Nanobody mutations against an HPt domain-containing protein from Pelagibius

The target is an HPt domain-containing protein from Pelagibius.

Target sequence: MGLDNDKSAAMRAAFQADLARRLSEIEAVIDQLQTGRASFEEASAAFSAQLHDIKGTGRPFGVPQATDLAADFERTIKTETWREENAPGLVRQLVSRLRALC

Starting nanobody sequence: QVQLQESGGGLVAAGGSLRLSCAASGNVFSINIMGWYRQAPGKERELVASITRSGKTNYADSVKGRFTISRDNAKNTVYLAMASLKPEDTAVYYCAASEFDENLISLTSPAWMDYWGQGTQVTVSS

Folding the sequences together gives this model.
Amino acid sequence: MGLDNDKSAAMRAAFQADLARRLSEIEAVIDQLQTGRASFEEASAAFSAQLHDIKGTGRPFGVPQATDLAADFERTIKTETWREENAPGLVRQLVSRLRALC
Amino acid sequence: QVQLQESGGGLVAAGGSLRLSCAASGNVFSINIMGWYRQAPGKERELVASITRSGKTNYADSVKGRFTISRDNAKNTVYLAMASLKPEDTAVYYCAASEFDENLISLTSPAWMDYWGQGTQVTVSS
Repeated sequence: MGLDNDKSAAMRAAFQADLARRLSEIEAVIDQLQTGRASFEEASAAFSAQLHDIKGTGRPFGVPQATDLAADFERTIKTETWREENAPGLVRQLVSRLRALC
Repeated sequence: QVQLQESGGGLVAAGGSLRLSCAASGNVFSINIMGWYRQAPGKERELVASITRSGKTNYADSVKGRFTISRDNAKNTVYLAMASLKPEDTAVYYCAASEFDENLISLTSPAWMDYWGQGTQVTVSS
């Protein structure tokens, strides 16, 4: 009971710390996009890479909600709403939901 | 803050129909997506149907063709018409709402939802 619960809690905590770091990086990419220091294509690629990693690690580390949010958002990137004028707002809403999981 | 009030649950025979309603009150202009989730004993809460302010719908595969979601924006109310009910549809049904931008994120995860109703029991007897 205690050792397996300790391992699960440690894995979850490690993911949560990693997620907090990724969210700071995502916020920096939004800033780069909005200040013209990154193109929409560059920002989209950076967001996609972070989503892929969050999707792949959330569930195994005991935070399945992060996997589910990332997967849902990946589908949004493939839609007509994924445009430069809309992307910062959509990403900030995702960040808000993911930060609640940290 | 938004409050959600469900109604319309109950006991119904297999093959029967029910219509759930959920009225939103409070800061309703912030709500872009409304929908229904359900939770059977021992199972995770799962999407049933969602609808955006512009009328775009998303349905779970298990209810397609049997359930219809609709929305009256003037009344800030969402409806779930459930037909051809099966015992497998037995669950607590929760109204949910999200402030997320209205366009095109699939609302499969409950984690997108900002507000929840108290739930209404639907029981389908075999």

All structures and binding outcomes here come from computation, not measurement.

Round 1. Q: In the starting binder, N103 rests against target T81, and A111 against target L69, both from the CDR3 loop. Does the N103T+A111F variant lose affinity for the target? A: No, predicted affinity is preserved. T103 still meets T81, the larger F111 reaches target Q65 as well as L69, and binder L107 now touches target D72. The added contact brings no clear benefit, so the starting design remains the current lead.

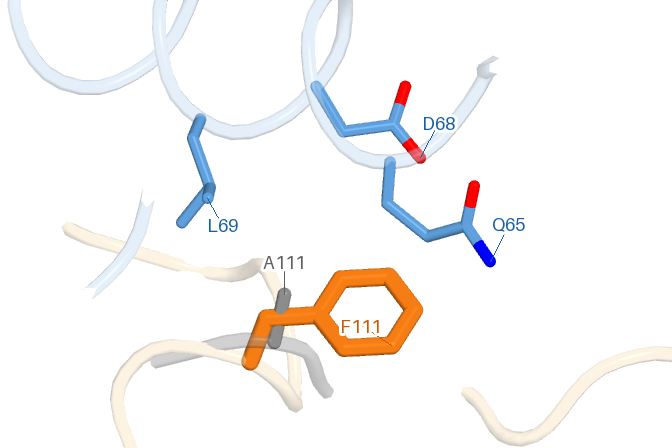
A111F beside target Q65, D68 and L69, with the old side chain gray, the new one orange and the target's residues blue. In every panel, a dashed line is a polar contact in that particular model; the discussion ignores those that don't recur across predictions.

Round 2. Q: Binder D101 touches target L90 and makes a backbone hydrogen bond with Q93, while binder S109 does likewise with target D68 and D72. How would you describe the impact of D101T+S109D on binding? A: Negative, the prediction says. The variant has no reliable modelled position on the target and is dropped. An aspartate at 109 may be repelled by the acidic D68 and D72, though D101T could also be responsible.

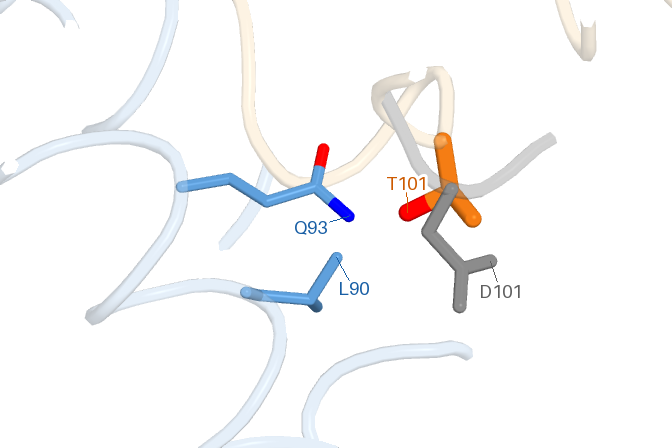
D101T laid onto the earlier design's pose, near target L90 and Q93.

Round 3. Q: Binder S98 grazes target R97, and binder S109 sits against target D68 and D72. Please excuse the basic question, but what does S98Q+S109N do to affinity? A: It reduces predicted affinity, and the current lead stays. No dependable complex emerges. Both serines become larger amides, so crowding is possible, but there are no contacts to confirm it.

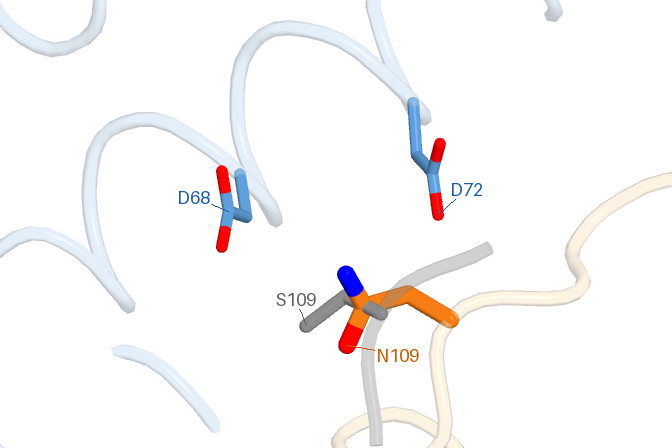
S109N beside target D68 and D72.

Round 4. Q: Binder F100 lies against target Q93 and R97, and binder D114 forms a salt bridge with R97. Does the binder bind better with F100G+D114S? A: No, predicted binding is about the same, and neither mutation is kept. G100 only brushes Q93, and S114 hydrogen-bonds to R97. Binder E99 takes over the salt bridge, while binder L104 and L107 meet target Q93 and D72, respectively. These gains may offset the lost ring and charge.

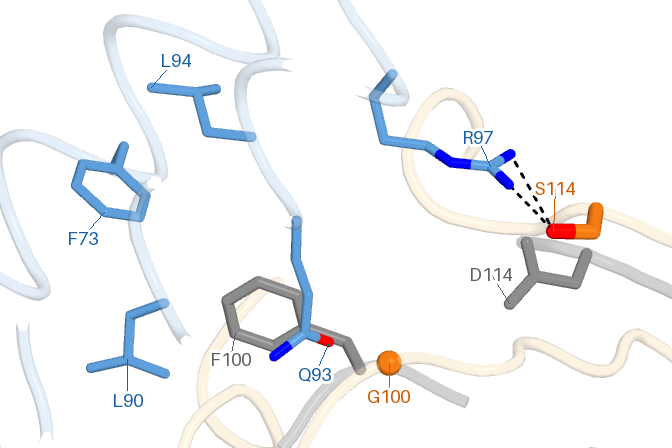
F100G+D114S with target F73, L90, Q93, L94 and R97.

Round 5. Q: Binder W112 nestles among target L69, D72, L94 and R97, with a hydrogen bond to D72 and a backbone one to R97. Binder F100 touches target Q93 and R97. Rate F100E+W112Y: helps, hurts, or neutral? A: It hurts predicted binding and is set aside. The binding arrangement becomes uncertain. Tyrosine probably cannot reproduce both the broad surface and the hydrogen-bond geometry of tryptophan, although F100E may contribute.

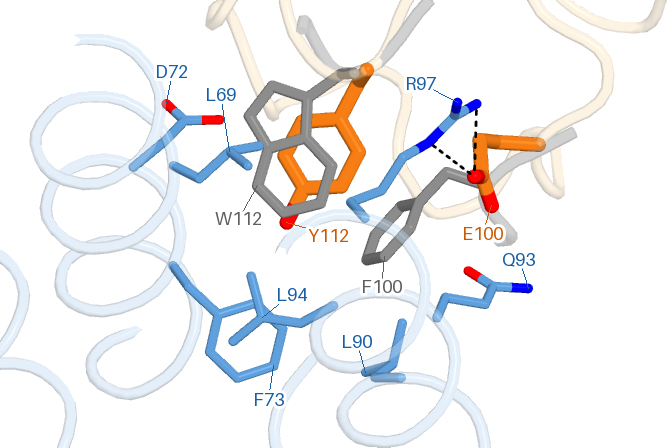
F100E+W112Y among target L69, D72, Q93, L94 and R97.

Round 6. Q: Binder D101 contacts target L90 and Q93, and binder N103 contacts target T81. Real talk, is D101G+N103L bad news for binding? A: Yes, predicted binding suffers, so the current lead stands. The variant cannot be placed with confidence. Glycine may loosen the loop, and leucine removes a polar group near T81, but their effects cannot be separated.

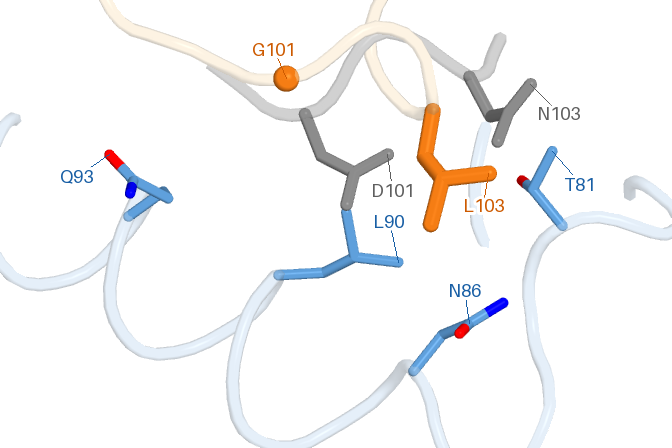
D101G+N103L near target T81, N86, L90 and Q93.

Round 7. Q: Binder D101 sits by target L90 and Q93, and binder A111 by target L69. Does the D101L+A111E variant lose affinity? A: Yes, affinity is predicted to fall, and the pair is discarded. There is no trustworthy structure to inspect. Glutamate may be unwelcome beside the nonpolar L69 and acidic target D68, or the loop may depend on D101.

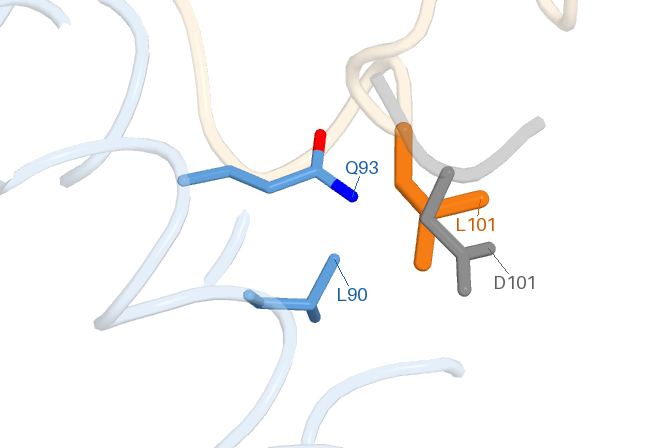
D101L laid onto the earlier design's pose, beside target L90 and Q93.

Round 8. Q: Binder W112 touches target L69 and L94 and bonds with D72 and R97, while binder D114 pairs with that arginine. How would you describe the impact of W112F+D114E? A: Negative, going by the prediction, and neither is adopted. Although both changes are conservative, no convincing complex results. Phenylalanine is smaller than tryptophan and lacks the ring NH that can bond to D72, a plausible cost, though the longer acid at 114 may matter too.

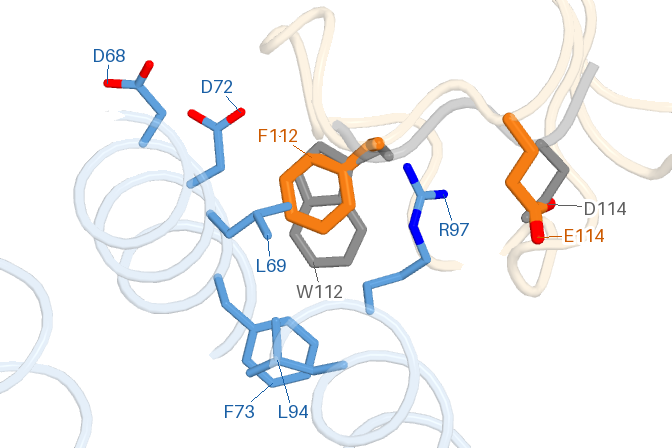
W112F+D114E with target D68, L69, D72, F73, L94 and R97.

Round 9. Q: Binder L104 only skims target T76, whereas binder W112 lies against target L69, D72, L94 and R97. Forgive a simple question, but what does L104T+W112N do to affinity? A: It reduces computed affinity, leaving the current lead in place. The binder's placement is unresolved. Both mutations trade hydrophobic bulk for small polar groups, and asparagine probably covers the target's leucines poorly.

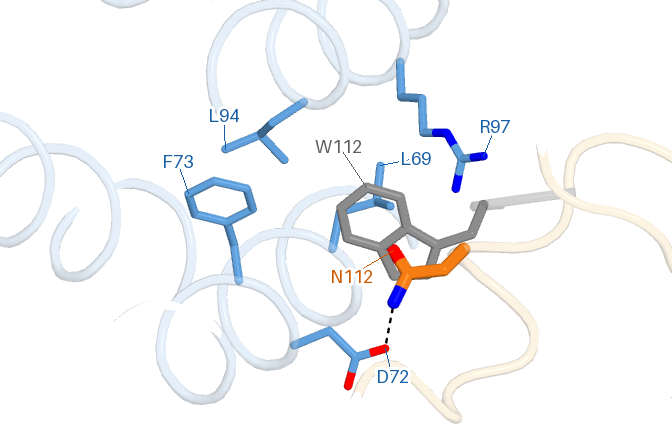
W112N among target L69, D72, F73, L94 and R97.

Round 10. Q: Binder F100 meets target Q93 and R97, and its neighbour D101 meets target L90 and Q93. Does the binder bind better with F100Y+D101E? A: No, it is predicted to bind worse, and the pair is dropped. Without a reliable pose, the cause is unclear. Every variant replacing D101 has fared worse, now even with the charge retained, but each also carries another mutation.

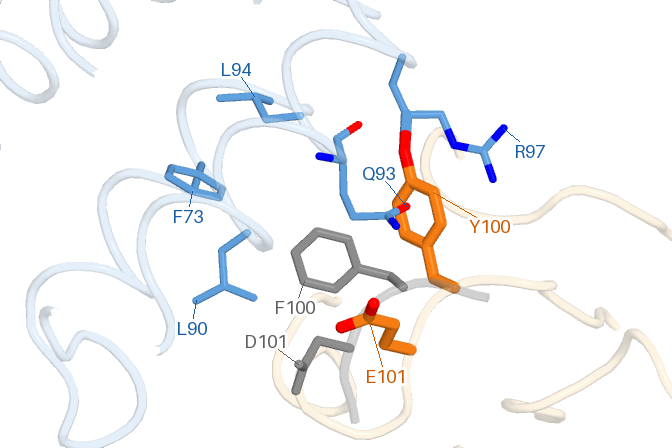
F100Y+D101E near target F73, L90, Q93, L94 and R97.

Round 11. Q: Binder F100 rests on target Q93 and R97, and binder T108 hydrogen-bonds to target D72 and R75. Rate F100L+T108Y: helps, hurts, or neutral? A: It helps predicted binding greatly, and this variant becomes the current lead. L100 keeps the same partners, while Y108 lies against R75 and makes a backbone hydrogen bond with D72. Binder L104 gains contact with target Q93, binder I105 with target T79, and binder S106 forms a backbone hydrogen bond with R75. Aromatic rings suit arginine's flat charged group, and the loop seems to settle more fully, but neither mutation can be credited alone.

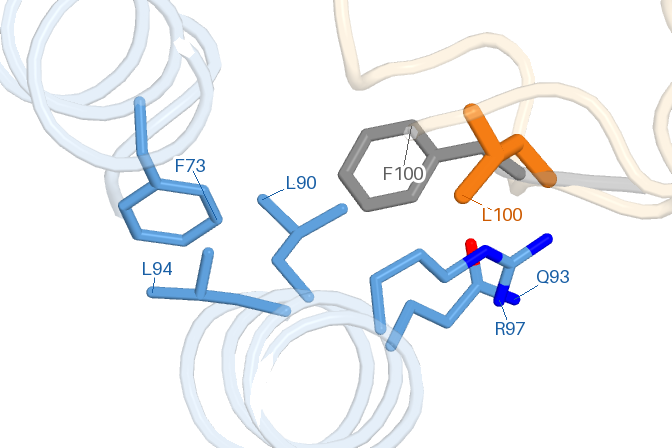
F100L beside target F73, L90, Q93, L94 and R97.

Round 12. Q: Binder S54, in CDR2, has no lasting target contact, while binder I105 touches target T79 and makes a backbone hydrogen bond with T76. Real talk, is S54G+I105V bad news for binding? A: No, good news: predicted binding rises, and both mutations join the current lead. V105 keeps the same contacts, and G54 still has no steady partner. Binder S106 now also leans on target R75, while binder W112 loses a contact with target F73. The loop may shift subtly, but the contacts do not clearly explain the gain.

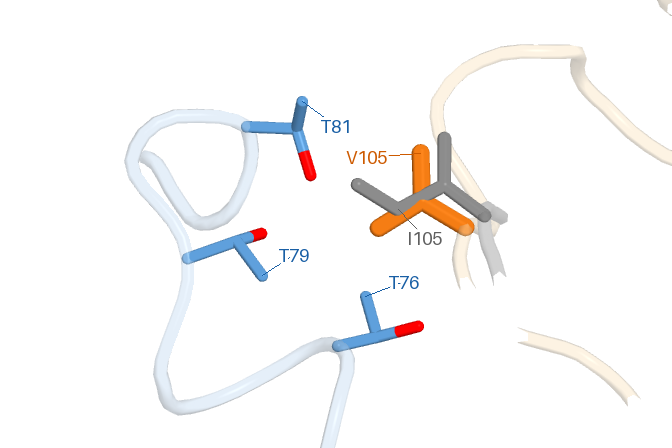
I105V near target T76, T79 and T81.

Round 13. Q: Binder Y108 lies on target R75 and has a backbone hydrogen bond with D72, and binder D114 pairs with target R97. Does the Y108D+D114Q variant lose affinity? A: Yes, a large loss is predicted, and the current lead is unchanged. No credible bound arrangement appears. Removing the ring and putting a negative charge near D72 is a likely cost, while the share due to D114Q is unknown.

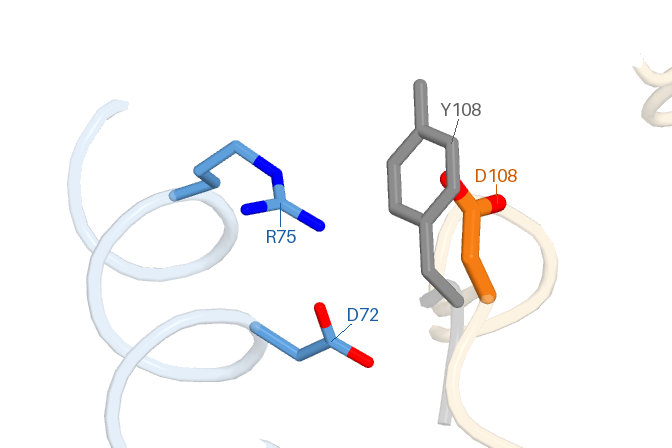
Y108D beside target D72 and R75.

Round 14. Q: Binder Y108 and S109 touch target R75 and D68, respectively, and each has a backbone hydrogen bond with target D72. How would you describe the impact of Y108D+S109T? A: Negative, as computed, so neither is kept. The backbone bonds survive, T109 adds contact with target L69, and D108 forms a salt bridge with R75. However, D108 also sits close to the like-charged D72. That repulsion and the missing ring may outweigh the new bridge, though S109T is not tested separately.

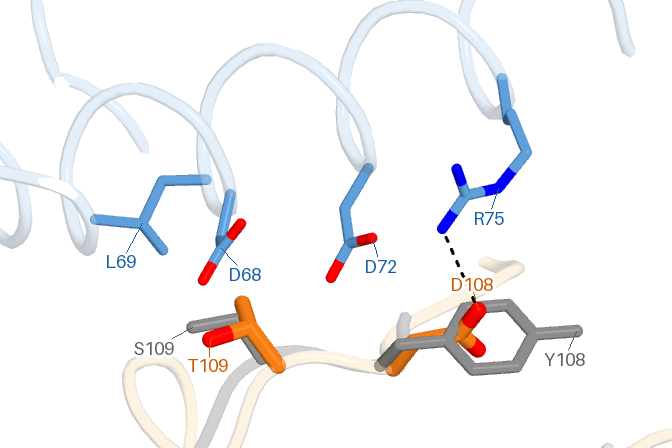
Y108D+S109T with target D68, L69, D72 and R75.

Round 15. Q: Binder M113 has no steady contact with the target, and binder D114 forms a salt bridge with target R97. Pardon the basic question, but what does M113Y+D114K do to affinity? A: It raises predicted affinity, and the variant becomes the current lead. Neither new residue holds on to the target, but binder E99 now pairs with R97, as in round 4. That handover may explain why D114 is dispensable. The gain itself has no clear explanation in the contacts and could reflect loop shape.

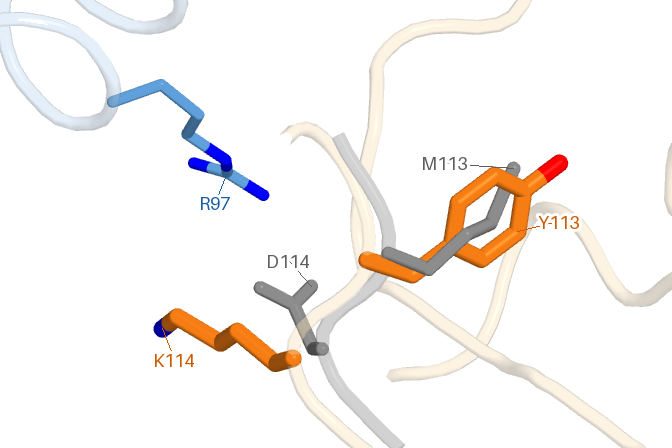
M113Y+D114K shown with target R97.

Round 16. Q: Binder E99 now pairs with target R97, and binder W112 contacts target L69, D72, L94 and R97. Does the binder bind better with E99D+W112M? A: No, predicted binding is far worse, and the pair is rejected. The complex cannot be modelled reliably. The shorter aspartate may struggle to reach R97, and methionine offers neither tryptophan's flat ring nor its side-chain hydrogen-bond donor.

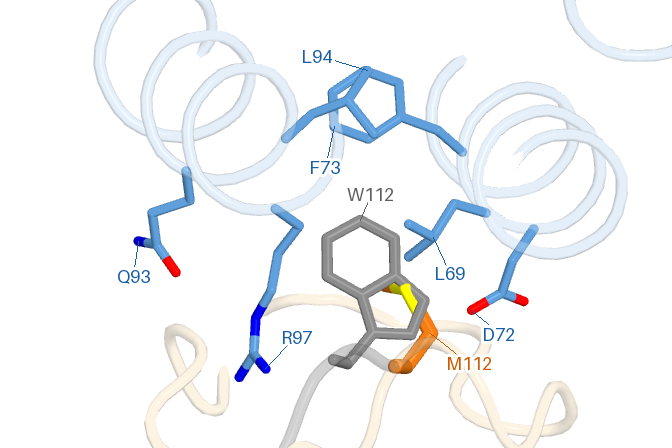
W112M among target L69, D72, F73, Q93, L94 and R97.

Round 17. Q: Binder Y108 engages target D72 and R75, while binder W112 sits among target L69, D72, L94 and R97. Rate Y108T+W112F: helps, hurts, or neutral? A: It hurts predicted binding badly, so the current lead holds. The variant has no well-defined pose. Restoring threonine removes the ring against R75, and phenylalanine cannot donate a side-chain hydrogen bond to D72. Either loss, or both, could explain the result.

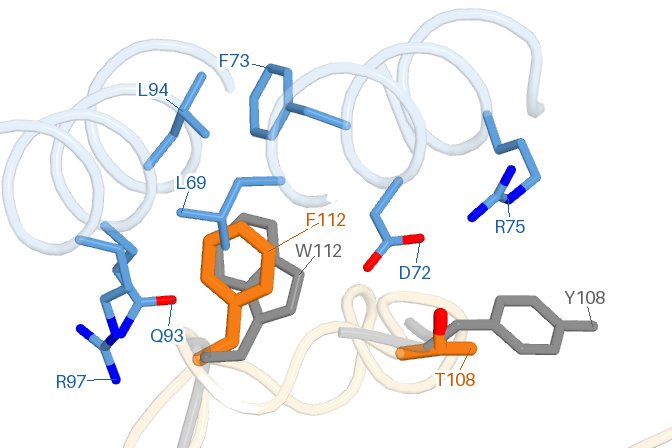
Y108T+W112F laid onto the earlier design's pose, near target L69, D72, R75, L94 and R97.

The best design overall comes from round 15. It carries S54G+F100L+I105V+T108Y+M113Y+D114K and is predicted to bind far better than the starting nanobody, with a confidently modelled interface.

Final sequence: QVQLQESGGGLVAAGGSLRLSCAASGNVFSINIMGWYRQAPGKERELVASITRGGKTNYADSVKGRFTISRDNAKNTVYLAMASLKPEDTAVYYCAASELDENLVSLYSPAWYKYWGQGTQVTVSS

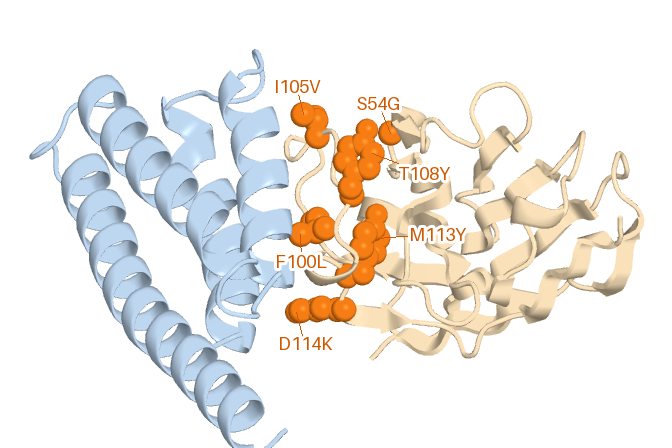
The whole final complex, with the target pale blue, the binder pale orange and the side chains that differ from the start as orange spheres.

Q: What does this target want from a binder? A: The predictions favor a CDR3 loop that lies across the target's helices, combining hydrophobic contact with backbone hydrogen bonds. They most consistently favor tryptophan at binder position 112, where it covers target L69 and L94 and bonds with D72 and R97. They also favor tyrosine at 108 against target R75, together with leucine at 100 against target Q93. Target R97 has an acidic partner in every lead, finally binder E99, supported by a hydrogen bond from binder S98.

Along the loop, binder D101, N103, V105, S106 and S109 make backbone hydrogen bonds with target Q93, T81, T76, R75 and D72, respectively. Nonpolar side chains complete the surface, with binder L104 against target F73, L90 and Q93, and binder A111 against target L69.

The predictions argue against replacing W112, even with another aromatic residue, against changing D101 or enlarging S109, and against acids at binder positions 108, 109 or 111, near the target's acidic D68 and D72. Because all mutations come in pairs, these preferences for single positions remain inferences.